# Reading the interface between a minibinder and a Bifidobacterium toxin

## The starting design

The starting design is an 86-residue minibinder set against a toxin, or possibly one domain of it, from an unclassified Bifidobacterium.

Target sequence: MFARRNYGGAGEPPPDEGIMWYNIKLFPLNSAMKHGVSKEDMCHVARHPRVIMTLREEPRKELYLGFDTVGRPLEVIVDDMPPGKAIIHAMPMRKKYVPYLRGGQQ

Starting binder: DEYEFILTEKQLERLVKRLAFILADPDYEDLAFTINAEKDGDGYKVKLEPIGGVDIDELSPKEKKELKKIRKKTKKKMKKLLKKLD

The structures here are computed rather than measured, so every effect on binding is a prediction.

The binder's first helix lies along the target's 79–83 stretch. Binder L15 rests on target P82 and binder I22 on target M81, while binder R18 forms a salt bridge with target D79 and a hydrogen bond to the backbone of target D80. In the following loop, binder Y28 sits against target L29, M81, A86 and I88 and hydrogen-bonds to target D79. Binder Y3 and F5 cover target P83, and binder P50 and V54 meet target F27.

Each candidate adds substitutions to the current lead, the best design so far, and is compared with it. Substitutions always refer to the binder.

## E2I, F5Y and R18Q

E2I, F5Y and R18Q come out behind in the prediction. Glutamine at helix position 18 still touches target P82, but loses arginine's bonds to target D79 and D80. A shorter, neutral side chain plausibly suits this acidic spot less well. Binder Y5 also only grazes target P83, so the cost may be shared.

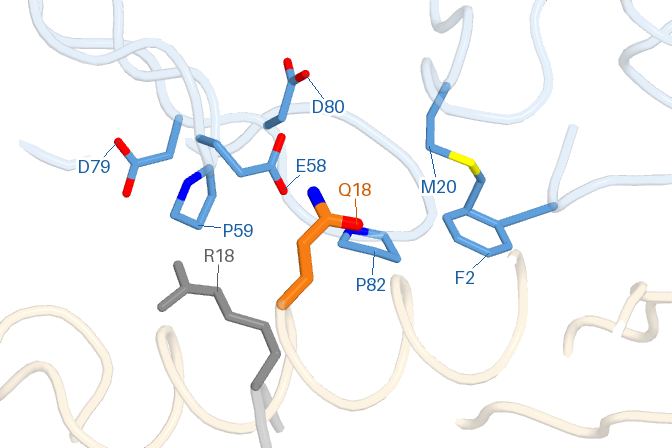
R18Q near target D79, D80 and P82, with the old side chain gray, the new one orange and target residues blue. Throughout, dashed lines are the polar contacts of just the one model drawn; the text goes by what most predictions agree on, which may be fewer bonds.

## L7Y, I22T, Y28L and P50S

Together, L7Y, I22T, Y28L and P50S are predicted to be severely damaging. No reliable binding arrangement emerges, so only the old contacts can guide us. Binder I22 and Y28 covered target M81, and binder P50 covered target F27. Smaller or more polar replacements probably leave these hydrophobic surfaces poorly matched.

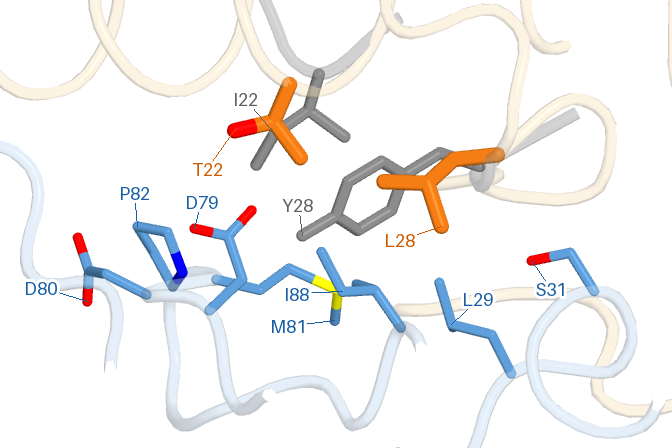
Y28L and I22T, overlaid on the earlier pose, near target L29, D79 and M81.

## Y3R, E4D, Q11K and I22V

The candidate with Y3R, E4D, Q11K and I22V falls far behind in the prediction, and its placement is uncertain. Binder Y3, on the first strand, lay against target K25 and P83, so arginine could bring like charges together. Valine at 22 offers target M81 less surface. Either might contribute.

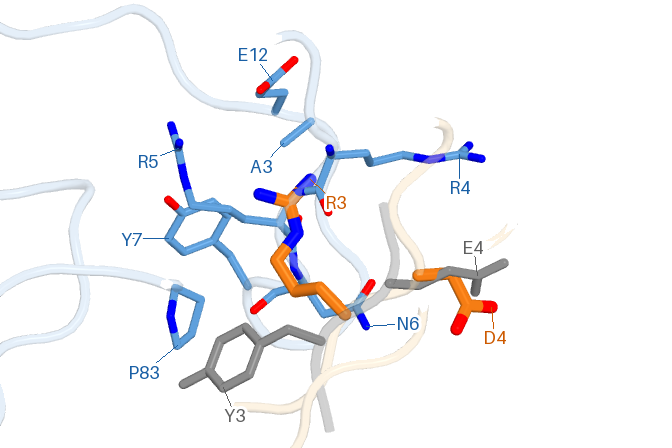
Y3R and E4D, overlaid on the earlier pose, with target R4, R5 and P83.

## E2H, E4L, F5G and V54L

E2H, E4L, F5G and V54L are predicted to be damaging. Glycine removes the ring that met target P83 and may loosen the first strand. The binder shifts, and its F33 leaves target M81. Binder H2 now reaches target K25 and P83, and binder L54 stays on target F27, but this apparently does not compensate.

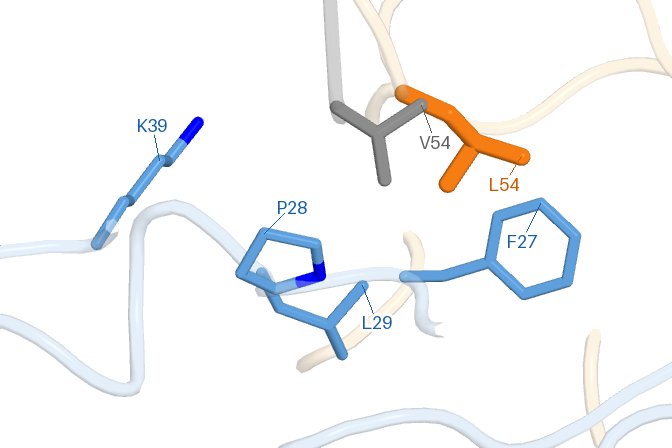
V54L beside target F27, P28, L29 and K39.

## L7M, Q11E, D40V and I56L

With L7M, Q11E, D40V and I56L, the design comes out behind in the prediction. Binder positions 7, 11 and 40 have no lasting target contact before or after, and loop position 56 keeps its backbone hydrogen bond to target N30. The contacts leave this result unexplained.

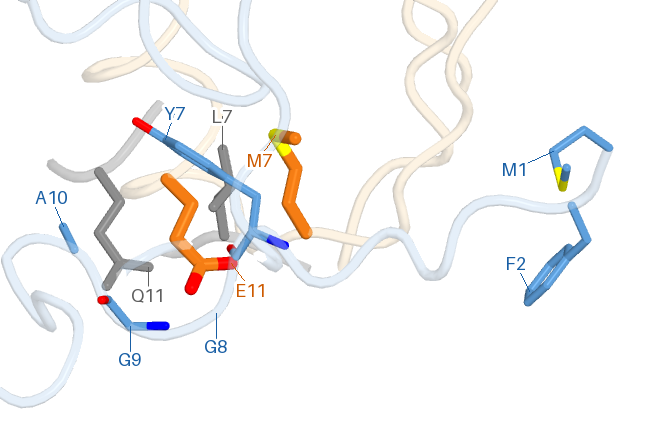
Q11E and L7M with target M1, F2 and Y7.

## E4L, D27N and Y28F

The prediction puts E4L, D27N and Y28F far behind. Binder N27 keeps the backbone bond to target S31 and adds contact with target I88. Binder F28 retains tyrosine's hydrophobic partners but has no hydroxyl to offer target D79. That missing hydrogen bond is the likeliest cause, although Y28F is not tested alone.

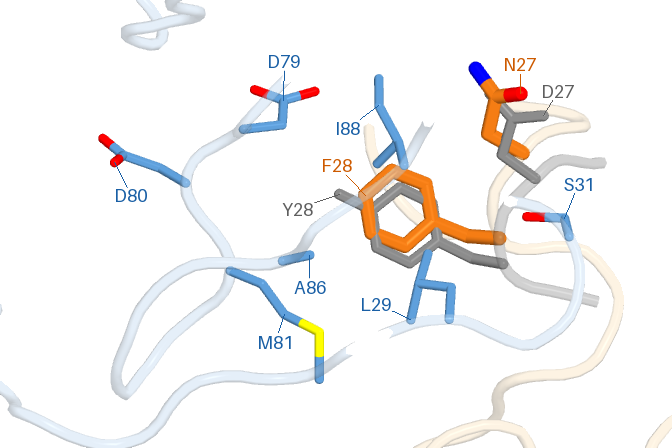
Y28F and D27N near target S31, D79, M81 and I88.

## D1Y, E4D, D27V and G53V

D1Y, E4D, D27V and G53V are predicted to be highly damaging, leaving no dependable model of the complex. Binder loop residues D27 and G53 made backbone hydrogen bonds to target S31 and K39, respectively. Valine branches close to the backbone and may disfavor the loop shapes those bonds require.

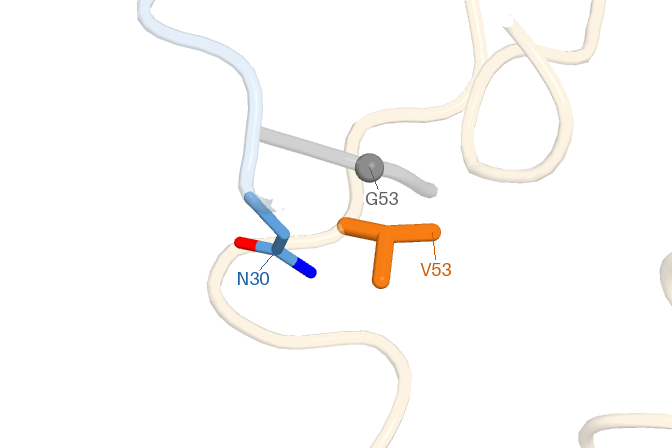
G53V, overlaid on the earlier pose, near target N30.

## L15M, L19I and I56L

L15M, L19I and I56L are predicted to be advantageous, and this candidate becomes the current lead. On the helix, the longer, flexible M15 keeps target P82 and also reaches target W21, while binder Y3 gains target I24. Position 19 still only brushes target P82, and position 56 loses its bond to target N30. Broader hydrophobic contact may explain the gain.

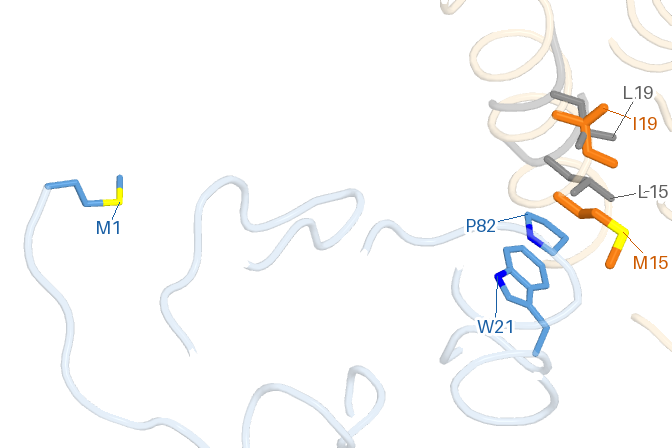
L15M and L19I near target W21 and P82.

## D1E, F5Y, P50A and V54I

This combination of D1E, F5Y, P50A and V54I comes out behind in the prediction. Binder E1 gains a salt bridge to target K25, but the binder shifts and sheds hydrophobic contacts. Position 5 loses target W21 and I24, position 50 loses target P83, and binder M15 leaves target W21. The lost packing seems to outweigh the new charge pair.

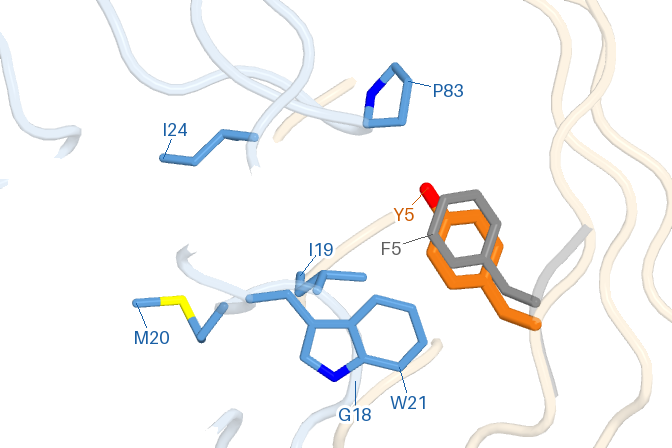
F5Y near target W21, I24 and P83.

## Q11E, L31V, P50V and V54I

Q11E, L31V, P50V and V54I are predicted to be tolerated, with no real change, so the current lead stays. On the second strand, position 31 moves from target M81 to L29. Binder V50 preserves proline's contacts, while binder I54 trades packing on target F27 for a backbone bond to target K39. Gains and losses appear to cancel.

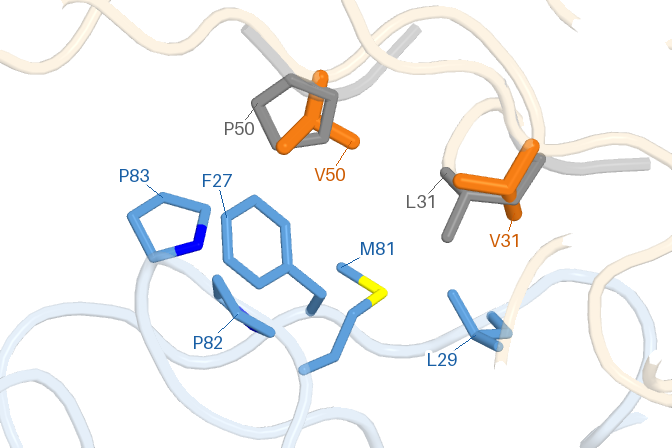
P50V and L31V near target F27, L29, M81 and P83.

## F21Q, L31V, F33M and V54I

F21Q, L31V, F33M and V54I come out ahead in the prediction, and all are carried forward. Binder V31 again meets target L29, but this time binder I54 covers both target F27 and L29. Binder M33 maintains contact with target M81. F21Q replaces a ring that had no steady target partner with a polar group that grazes target P59. Fuller coverage of target L29 may help, but L31V and V54I also appear in the preceding, neutral candidate, so their context matters.

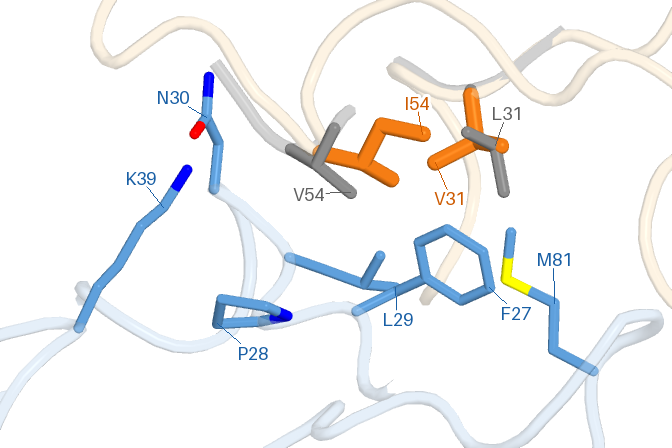
V54I and L31V around target F27, L29 and M81.

## M15L, Q21D and I22H

M15L, Q21D and I22H are predicted to do substantial damage. Binder L15 gives up target W21, and binder D21 makes no lasting contact. Binder H22 still touches target M81 and adds a hydrogen bond to the backbone of target D80. Even so, a polar ring may suit this hydrophobic site less well than isoleucine.

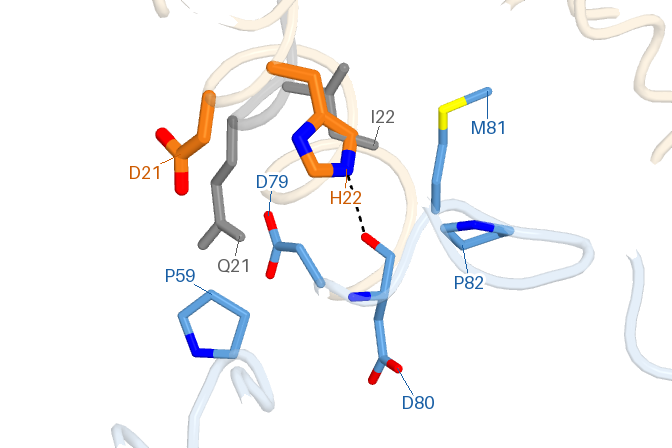
I22H and Q21D near target P59, D80 and M81.

## F5W, D27E, Y28F and D30V

With F5W, D27E, Y28F and D30V, the candidate drops far behind in the prediction and has no credible placement. Binder position 28 again lacks the hydroxyl that bonded to target D79. Tryptophan might also crowd the space binder F5 occupied against target W21 and P83.

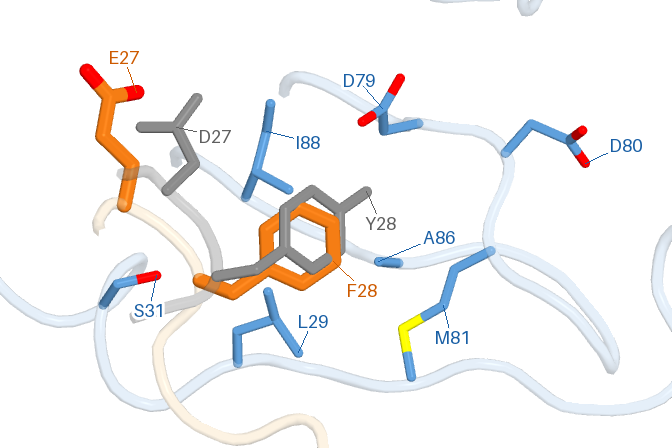
Y28F and D27E, overlaid on the earlier pose, near target S31, D79 and I88.

## L7R, R18K, I54M and E58I

L7R, R18K, I54M and E58I are predicted to be strongly damaging. Binder K18 forms a salt bridge with target D80 but loses target D79, P59 and the backbone bond. Lysine keeps the charge yet lacks arginine's broad, flat hydrogen-bonding group, which may matter here. Binder Y3 and F5 also leave target P83, although binder M54 gains target M81.

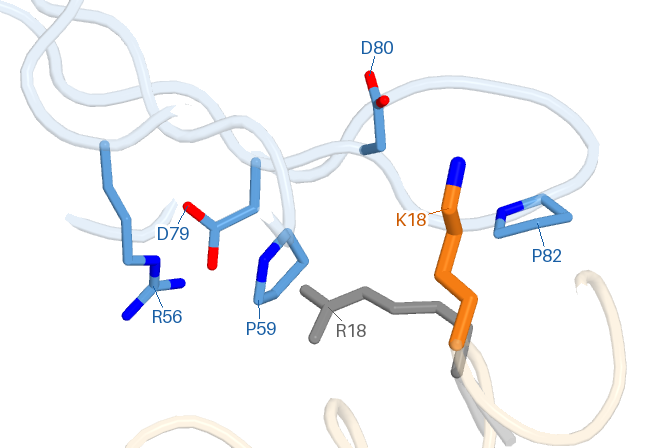
R18K near target R56, D79, D80 and P82.

## M15W, D27Q, P50V and G52A

M15W, D27Q, P50V and G52A come out ahead in the prediction and form the new current lead. Binder W15 gives up target W21 but spans target P82 and P83, and aromatic rings generally pack well against proline. On the third strand, A52 adds a methyl group against target F27, beside binder V50. Binder Q27 hydrogen-bonds to target S31, and binder D25 no longer sits near the like-charged target D79. Any of these could contribute.

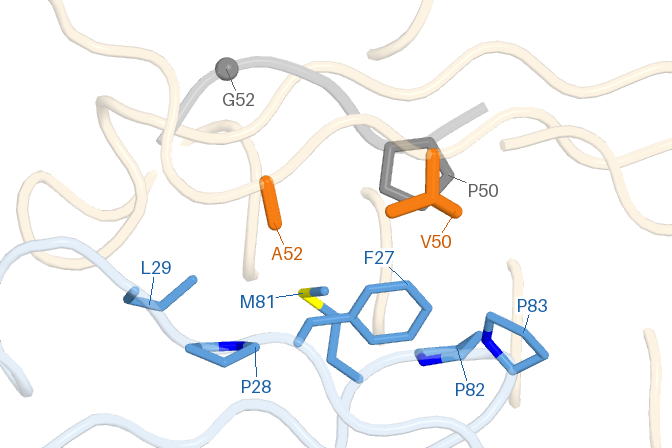
P50V and G52A near target F27 and P83.

## Y28F, M33E and A52V

The prediction places Y28F, M33E and A52V far behind, without a trustworthy arrangement of the complex. Y28F removes the hydroxyl directed at target D79, M33E introduces charge near target P82, and valine may be too bulky beside target F27. Their effects cannot be separated.

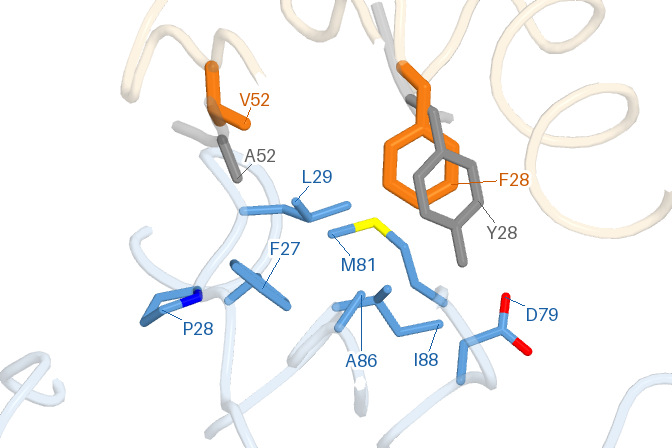
Y28F and A52V, overlaid on the earlier pose, near target F27, D79 and M81.

## The final design

The best design overall is the candidate that added M15W, D27Q, P50V and G52A. It comes out far ahead of the start in the prediction, with a confidently modeled interface. Relative to the start, it carries L15W, L19I, F21Q, D27Q, L31V, F33M, P50V, G52A, V54I and I56L.

Final binder: DEYEFILTEKQLERWVKRIAQILADPQYEDVAMTINAEKDGDGYKVKLEVIAGIDLDELSPKEKKELKKIRKKTKKKMKKLLKKLD

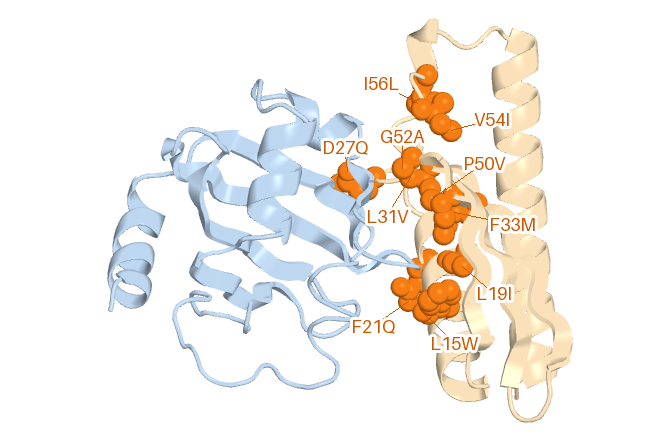
The final complex, with the target pale blue, the binder pale orange and side chains that differ from the start as orange spheres.

## What this target wants

The predictions favor hydrophobic coverage of target M81, P82 and P83. Binder I22 and V31 supply aliphatic surface against the methionine, while binder Y3, F5, W15, I19 and L48 cover the prolines. Target F27 is suited by compact nonpolar residues at binder positions 50 and 52.

They also favor specific polar partners: binder R18 and Y28 for target D79, supported by binder R14 pairing with target E58 and D80. Binder Q27 and D30 provide hydrogen bonds to target S31 and N30.

The substitutions to avoid are those that remove the hydroxyl of binder Y28, replace binder R18 even with lysine, make binder I22 smaller or polar, or alter binder F5. Every candidate with such a change falls behind in the prediction, though always in company with other substitutions.